# Minibinder edits against a cyanophage beta-barrel protein

The target was the cyanophage outer membrane protein-like beta-barrel domain-containing protein.

Target sequence: MKKIALAALALTASATPAFAGPYVESKHEFKGTDEDFSKQVHQGRVGYEWKMGKASPYIEGGLGYSVPDGGEGETFTALEIGSKYKITDSFSAYAKYENIFQKDDTRDWKVELGTKYKF

Starting binder sequence: GLEELIKELMEAVEDILNKIENEEEEEEEEKEEKKSAAQGLGIILLVLAAGSDDDDDFEKALKLFQRIQQ

Computed backbone of the complex, before any changes:
């Protein structure tokens, strides 16, 4: 309770330059197979993004909660680093590396690379 | 793990702050860039430390963040 309040206060007290800044986001997933609901995952994230020409590197940290259907919920901590890159007006790419730290000290990692071309 | 990451982030933020505090003839633009790096890492450090079970880590993270704001 006090930790979360202090973190929120620190975020509101930040003065940022024009080329960089914080953001918040929430992610809410509801997962299933065919007609069967399997689990839900909720997380809140704080991020910070820099603008470096065509590249926008960023770092995100977050706290989440996962609840399987009919099971006990578990908390987790998330870290993500990545960058978006606007190569042209029609062509962009991104790369990110995510770590999820579970309560049992298990670390789940993911690398995601993507490109997008708009006709 | 998470504890190791928190310690690495603390070291990175402190290193940046020491460079800011010890460079008297630095260009203002370069100082702003270092401060933005410290702000970004500092905010993430606070969030990760809040997720850990170690209250000492959170207290240290908060003190580092207060230095960033100075």
């Amino acid at each position: 309770m006090k930790k979360i309040a202090l973190a929120a206060l620190a975020l509101t007290a930040s003065a940022t330059p024009a080329f960089a800044g914080p953001y918040v986001e929430s992610k809410h997933e509801f997962k299933g197979t065919d007609e069967d609901f399997s689990k839900q995952v909720h997380q809140g994230r704080v991020g910070y993004e820099w603008k470096m020409g065509k590249a926008s590197p960023y770092i995100e940290g977050g706290l989440g909660y996962s609840v399987p259907d009919g099971g006990e919920g578990e908390t987790f901590t998330a870290l993500e680093i990545g960058s978006k890159y606007k190569i042209t007006d029609s062509f962009s790419a991104y790369a990110k590396y995510e770590n999820i730290f579970q309560k049992d000290d298990t670390r789940d990692w993911k690398v995601e690379l993507g490109t997008k071309y708009k006709f | 793990g998470l504890e190791e990451l928190i310690k690495e982030l603390m070291e990175a933020v402190e290193d940046i702050l020491n460079k800011i505090e010890n460079e008297e003839e630095e260009e203002e633009e370069e100082k702003e860039e270092k401060k933005s790096a410290a702000q970004g890492l500092g905010i993430i450090l606070l969030v990760l430390a809040a997720g850990s079970d170690d209250d000492d880590d959170f207290e240290k993270a908060l003190k580092l963040f207060q230095r960033i704001q100075q």

All structures and effects described here were computed, and none was confirmed by experiment.

## Binder helix 2 and the target's strands

The variant Glu32→Lys + Gln39→Leu + Leu62→Ala was predicted to be highly unfavorable for binding compared with the starting design, the first incumbent. Binder Gln39 had rested against target Tyr48, hydrogen-bonding to it and to the backbone of target Ala15. Binder Glu32 had lain against target Phe19, and binder Leu62 had grazed target Leu6. The variant could not be placed reliably on the target. A leucine side chain cannot make glutamine's hydrogen bonds, which may have mattered, although the other edits could share the blame.

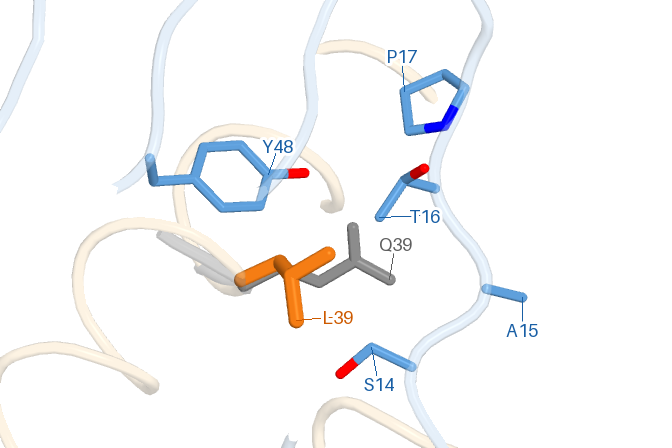
Gln39→Leu laid onto the earlier pose near target Ala15, Pro17 and Tyr48, with the old side chain gray, the new one orange and target residues blue. Only one of the repeated predictions is pictured each time, with dashes for its possible hydrogen bonds; a bond that most other predictions lack is treated as absent in the text.

For this binder, Ile44→Ala helped predicted binding, and the variant became the incumbent. The isoleucine, on helix 2, had covered target strand residues Ile59, Glu60 and Gly61, whereas alanine reached only Ile59. In exchange, binder Val47 gained target Leu63 and binder Leu48 gained target Leu79. The smaller side chain probably let this part of the helix settle more closely against the sheet.

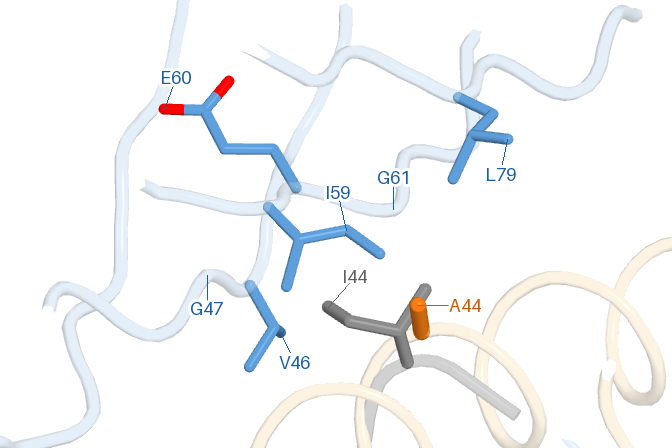
Ile44→Ala beside target Ile59, Glu60, Gly61 and Leu79.

## Around target Phe101 and Leu6

The prediction for Leu2→Trp + Leu5→Ile + Phe58→Met was that it greatly weakened binding. On binder helix 1, Leu2 had contacted target Thr77 and Phe101, and Leu5 had contacted target Leu79 and Phe101. Binder Phe58, on helix 3, had only brushed target Leu6. No dependable complex emerged. Reshaping both leucines may have spoiled their fit around Phe101, but the edits were not tested separately.

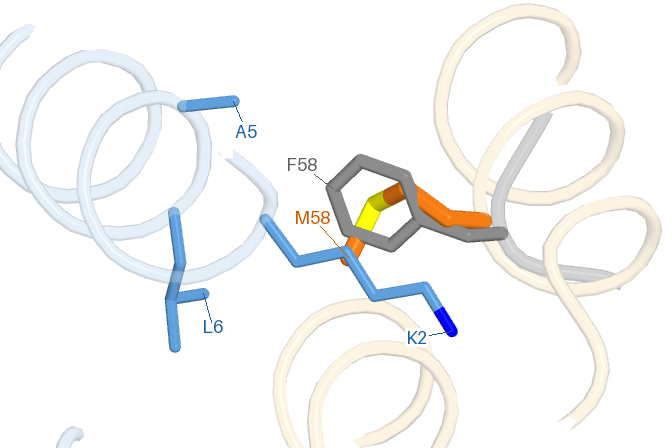
Phe58→Met laid onto the earlier pose near target Lys2, Ala5 and Leu6.

For Leu46→Ala, the computed verdict was a large loss. This helix 2 leucine had made only a glancing contact with target Leu6, and alanine kept no consistent contact. So small a change at the interface did not explain the size of the loss. The leucine may have supported the binder's own packing.

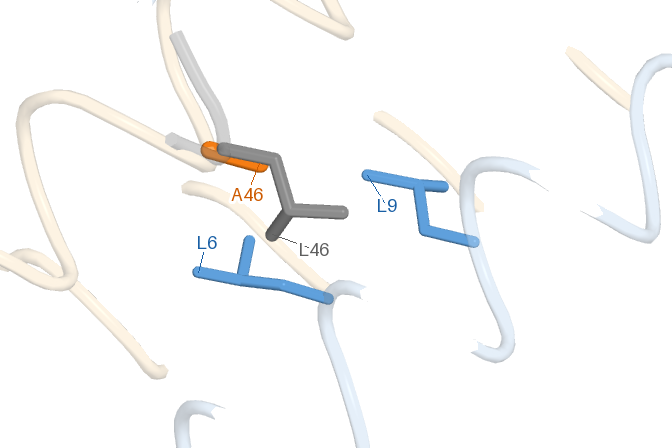
Leu46→Ala near target Leu6 and Leu9.

## Along helix 2, from target Trp50 to Leu63

Leu2→His + Ser36→Phe + Ala49→Glu was annotated as sharply reducing predicted affinity. Binder Ser36 had nestled against target loop residues Pro17 and Phe19 while hydrogen-bonding to target Trp50. Binder Leu2 had met target Thr77 and Phe101, and binder Ala49 had lacked a regular partner. The variant's placement was uncertain. Phenylalanine removed a hydroxyl and added a large ring, a plausible source of trouble, though histidine also made a hydrophobic contact more polar.

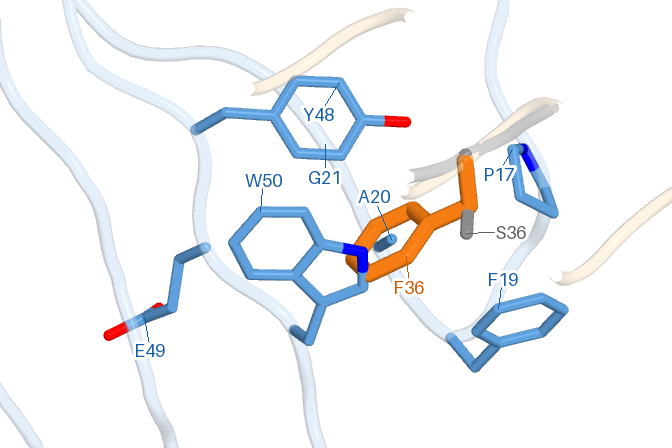
Ser36→Phe laid onto the earlier pose among target Pro17, Phe19, Tyr48 and Trp50.

The modelled effect of Ala50→Asp + Leu62→Met was strongly unfavorable for binding. Binder Ala50, at the end of helix 2, had lightly touched target Leu63, while binder Leu62 had no stable target contact in the incumbent. No credible bound arrangement was found. A charged carboxylate beside a leucine could be costly, but so could a change within helix 3.

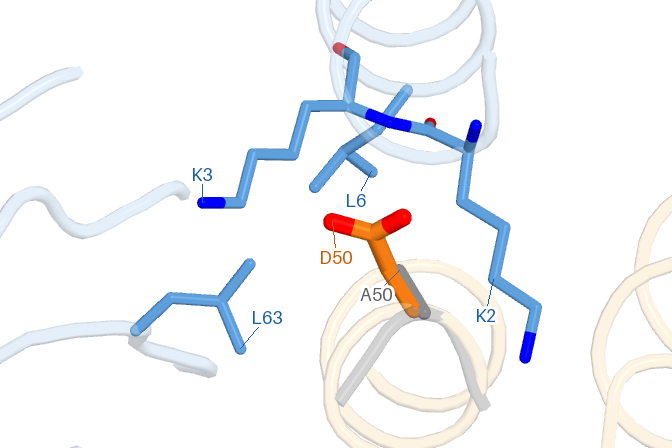
Ala50→Asp laid onto the earlier pose near target Lys3, Leu6 and Leu63.

In this binder, Ala37→Glu + Ile43→Leu severely hindered predicted binding. Binder Ala37 had skimmed target Trp50, and binder Ile43 had sat on target Val46 and Tyr48. The variant had no trustworthy position from which to read new contacts. Either the charge introduced near the tryptophan or the altered branching at position 43 could have been responsible.

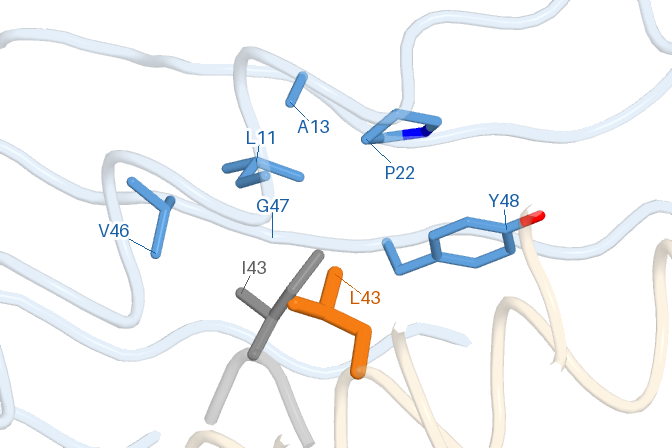
Ile43→Leu near target Leu11, Pro22, Val46 and Tyr48.

Ile43→Phe + Asp54→Gln was expected, from the computation, to weaken binding. Binder Phe43 kept target Val46 and Tyr48 and added Pro22, while binder loop position 54 had no lasting contact before or after. However, the binder shifted, and its Glu32 and Ser36 both lost their packing against target Phe19. The rigid ring may have won its extra contact by displacing the helix, although the loop edit could not be excluded.

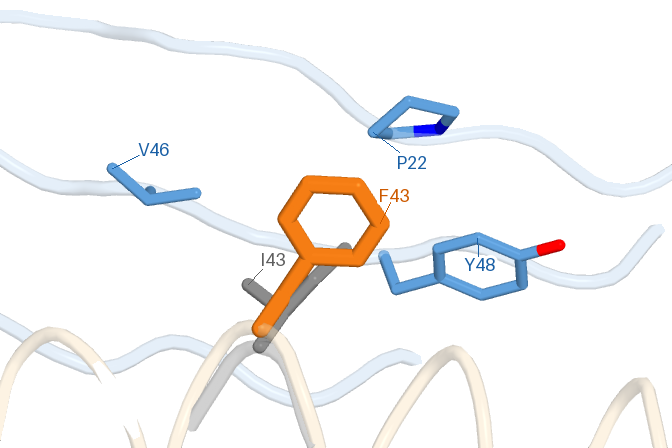
Ile43→Phe with target Pro22, Val46 and Tyr48, the old binder laid onto the new pose.

The verdict on Ala37→Met + Val47→Ala + Ser52→Leu was a heavy loss in predicted binding. Binder Val47 had spanned target Val46, Gly61, Gly62 and Leu63, but alanine retained only Gly61. Binder Met37 still just grazed target Trp50, binder Leu52 gained a backbone hydrogen bond to target Lys3, and binder Ile43 picked up target Gly47. Farther away, binder Leu5 lost target Leu79 and Phe101, and binder Glu32 lost target Phe19. Glycines leave a low spot on a sheet, and alanine was perhaps too small to fill it, though that edit was not isolated.

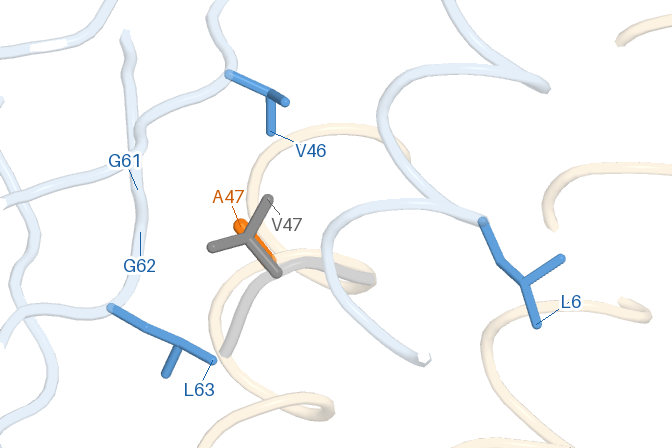
Val47→Ala over target Val46, Gly61, Gly62 and Leu63.

## The target's Pro17–Phe19 loop and nearby strands

Glu32→Met was annotated as roughly neutral for predicted affinity, so the incumbent stayed. The helix 2 glutamate had leaned on target Pro17 and Phe19, and methionine kept only Pro17. This suggested that neither the negative charge nor this residue's contact with Phe19 was essential.

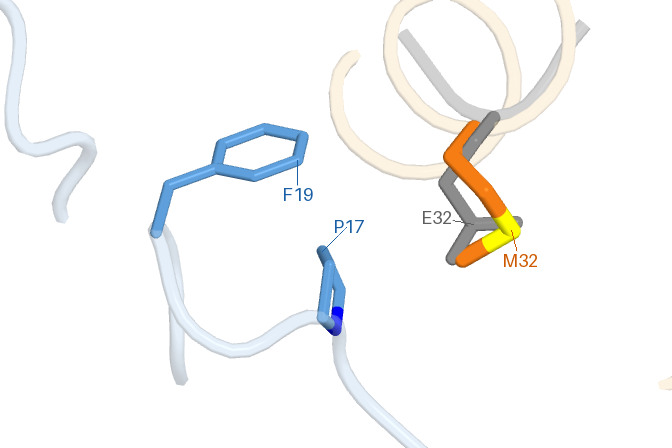
Glu32→Met beside target Pro17 and Phe19.

Leu2→Gln + Ser36→Ile + Gly40→Phe had a very unfavorable computed effect on binding. Binder Gly40 had lain just within reach of target Tyr48, Trp50 and Ile59, one helical turn from binder Ser36 and its hydrogen bond to Trp50. The complex could not be modelled with confidence. Two bulky side chains may have held helix 2 away from the target, while glutamine offered a less hydrophobic partner for target Phe101 than binder Leu2 had.

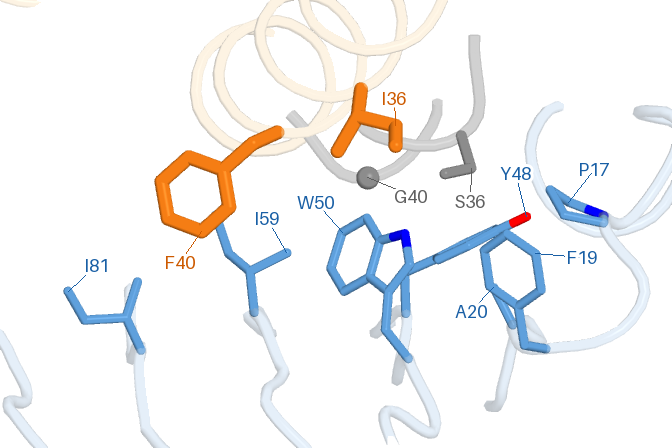
Gly40→Phe and Ser36→Ile among target Pro17, Phe19, Tyr48, Trp50 and Ile59.

For this binder, Leu41→Met + Val47→Ile greatly hindered modelled binding. Binder Leu41 had been in marginal contact with target Ile59, and binder Val47 had covered target Gly61 and Gly62 along with Val46 and Leu63. The variant found no convincing position. Together with the earlier alanine variant, this hinted that position 47 needed something close to valine's size, but both replacements came with other edits.

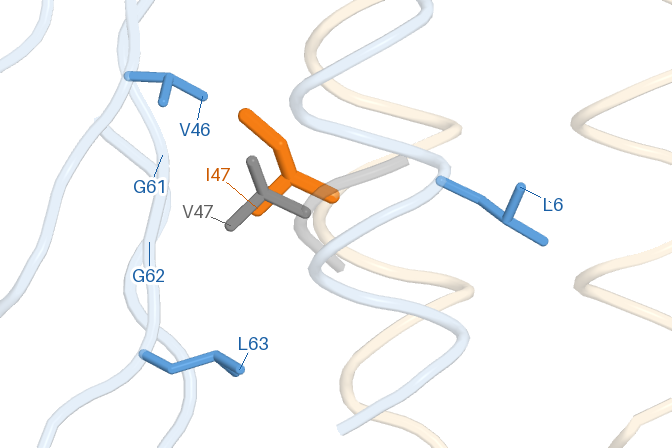
Val47→Ile over target Val46, Gly61, Gly62 and Leu63.

The prediction for Ser36→Tyr was much weaker binding. Serine had fitted against target Pro17 and Phe19 and hydrogen-bonded to Trp50, whereas tyrosine left the binder without a reliable placement. Tyrosine also has a hydroxyl, but carries it much farther out on a bulky ring. This single edit supported the inference that the site had little spare room, in keeping with the phenylalanine and isoleucine variants.

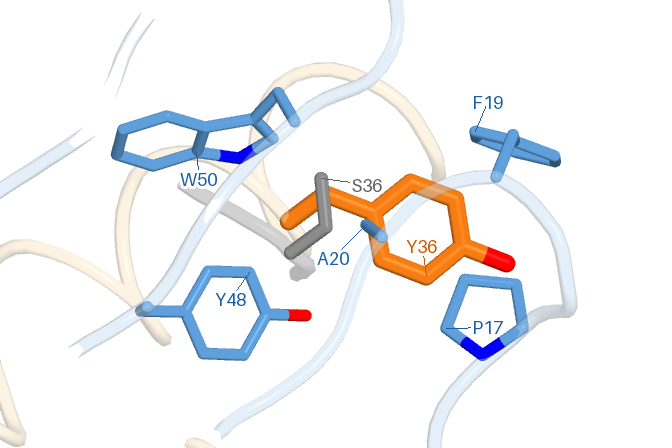
Ser36→Tyr among target Pro17, Phe19, Tyr48 and Trp50.

## Target Leu79, Phe101 and Ile59

For Leu5→Thr + Leu41→Ile, the computed verdict was a gain, and both edits joined Ala44 in the incumbent. Binder Thr5 kept target Phe101 but gave up the contact that leucine had made with target Leu79. Binder Ile41 touched target Ile59 as faintly as its predecessor had. These contacts did not account for the improvement, and neither edit could be credited alone.

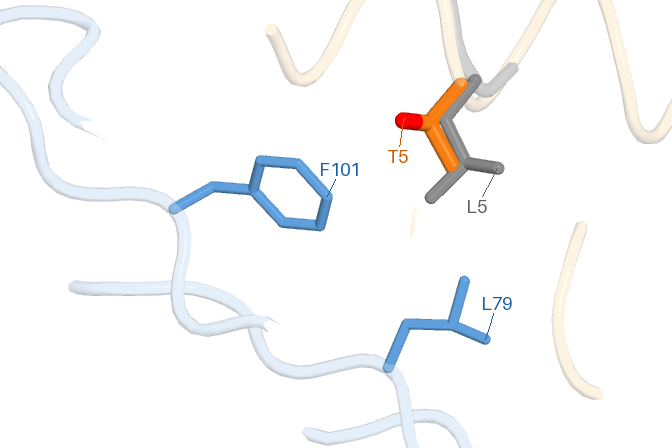
Leu5→Thr beside target Leu79 and Phe101.

## Helix 2 and target Phe19, Tyr48 and Trp50

Ala37→Met + Ile43→Met was annotated as about neutral for modelled affinity and was not adopted. Binder Ile43 had contacted target Leu11, Val46 and Tyr48, while methionine contacted Pro22 and Tyr48. Binder position 37 remained at the fringe of target Trp50. Elsewhere, binder Leu9 gained target Leu79 and binder Glu33 gained target Phe19. Flexible, unbranched methionine may have been easier to accommodate at position 43 than leucine or phenylalanine.

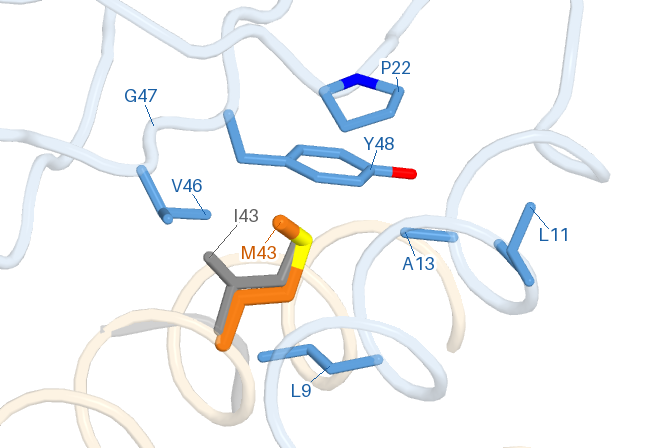
Ile43→Met near target Leu11, Pro22, Val46 and Tyr48.

The predicted effect of Ala37→Met alone was essentially neutral for binding, leaving the incumbent in place. The longer side chain engaged target Trp50 no more than alanine had. Binder Glu32 lost its packing against target Pro17 and Phe19 at no evident cost, again suggesting that it contributed little.

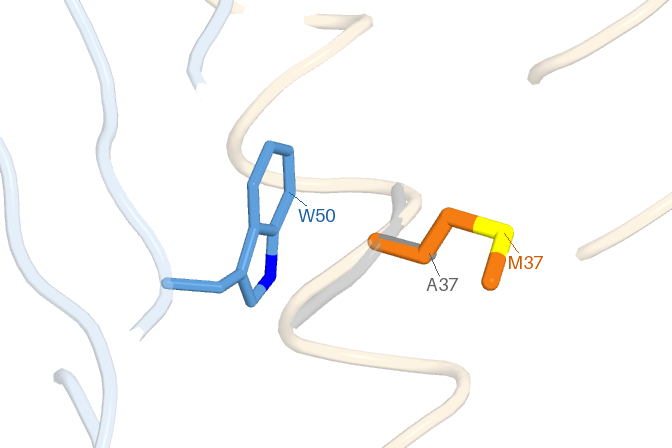
Ala37→Met beside target Trp50.

For this binder, Glu33→Phe + Ala37→Met + Ile43→Met helped predicted binding, and all three edits entered the incumbent. Binder Glu33 had only brushed target Phe19, whereas Phe33 packed against it. Binder Met37 stayed peripheral to target Trp50, and binder Met43 added target Pro22 to the isoleucine's partners, Leu11, Val46 and Tyr48. Binder Leu46 also gained target Ala7, and binder Phe65 gained target Leu11. Because the two methionines together had been neutral, the improvement could be traced to Glu33→Phe in their presence. An aromatic ring probably suited target Phe19 better than a carboxylate did.

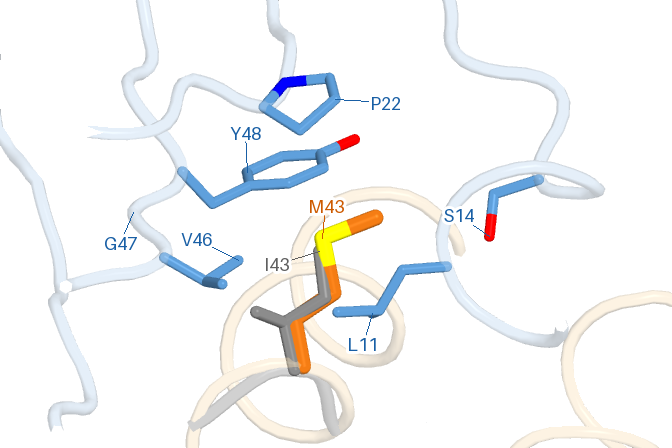
Ile43→Met among target Leu11, Ser14, Pro22, Val46 and Tyr48.

## The whole interface

That variant was the best overall, carrying Leu5→Thr + Glu33→Phe + Ala37→Met + Leu41→Ile + Ile43→Met + Ile44→Ala. It was predicted to bind far better than the starting design, and its interface was modelled with confidence.

Final binder sequence: GLEETIKELMEAVEDILNKIENEEEEEEEEKEFKKSMAQGIGMALLVLAAGSDDDDDFEKALKLFQRIQQ

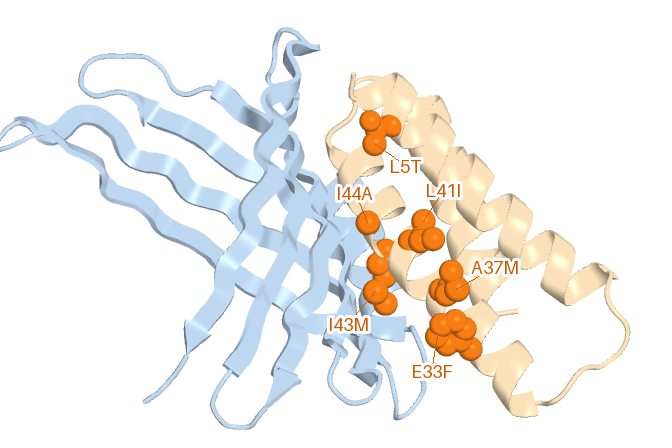
The final complex, with the target pale blue, the binder pale orange and side chains that differ from the start as orange spheres.

The predictions favored a largely hydrophobic helix 2 with side chains sized to the target's surface. Alanine was preferred to isoleucine at binder position 44, against target Ile59, but leucine was preferred to alanine at 46. Binder Val47 covered the target's Gly61–Gly62 patch, methionine or isoleucine at 43 suited target Val46 and Tyr48, and phenylalanine at 33 suited target Phe19. Binder Ser36 and Gln39 supplied hydrogen bonds, the first to target Trp50 and the second to target Tyr48 and the Ala15 backbone.

The flanking helices extended this surface. Binder Leu2 and Thr5 met target Phe101, and binder Leu9 joined Leu48 on target Leu79. Binder Phe58 and Phe65 lay along the target's N-terminal helix, where binder Asp55, never edited, formed a salt bridge with target Lys3. Binder positions 32 and 37 each accepted methionine with little predicted change.

The clearest things to avoid in the binder, according to the predictions, were bulk at position 36 and truncation of Leu46. Less certainly, because the evidence came from combined edits, they also disfavored replacing Leu2, Gln39 or Val47, placing a ring at 40 or 43, and adding negative charge at 37, 49 or 50.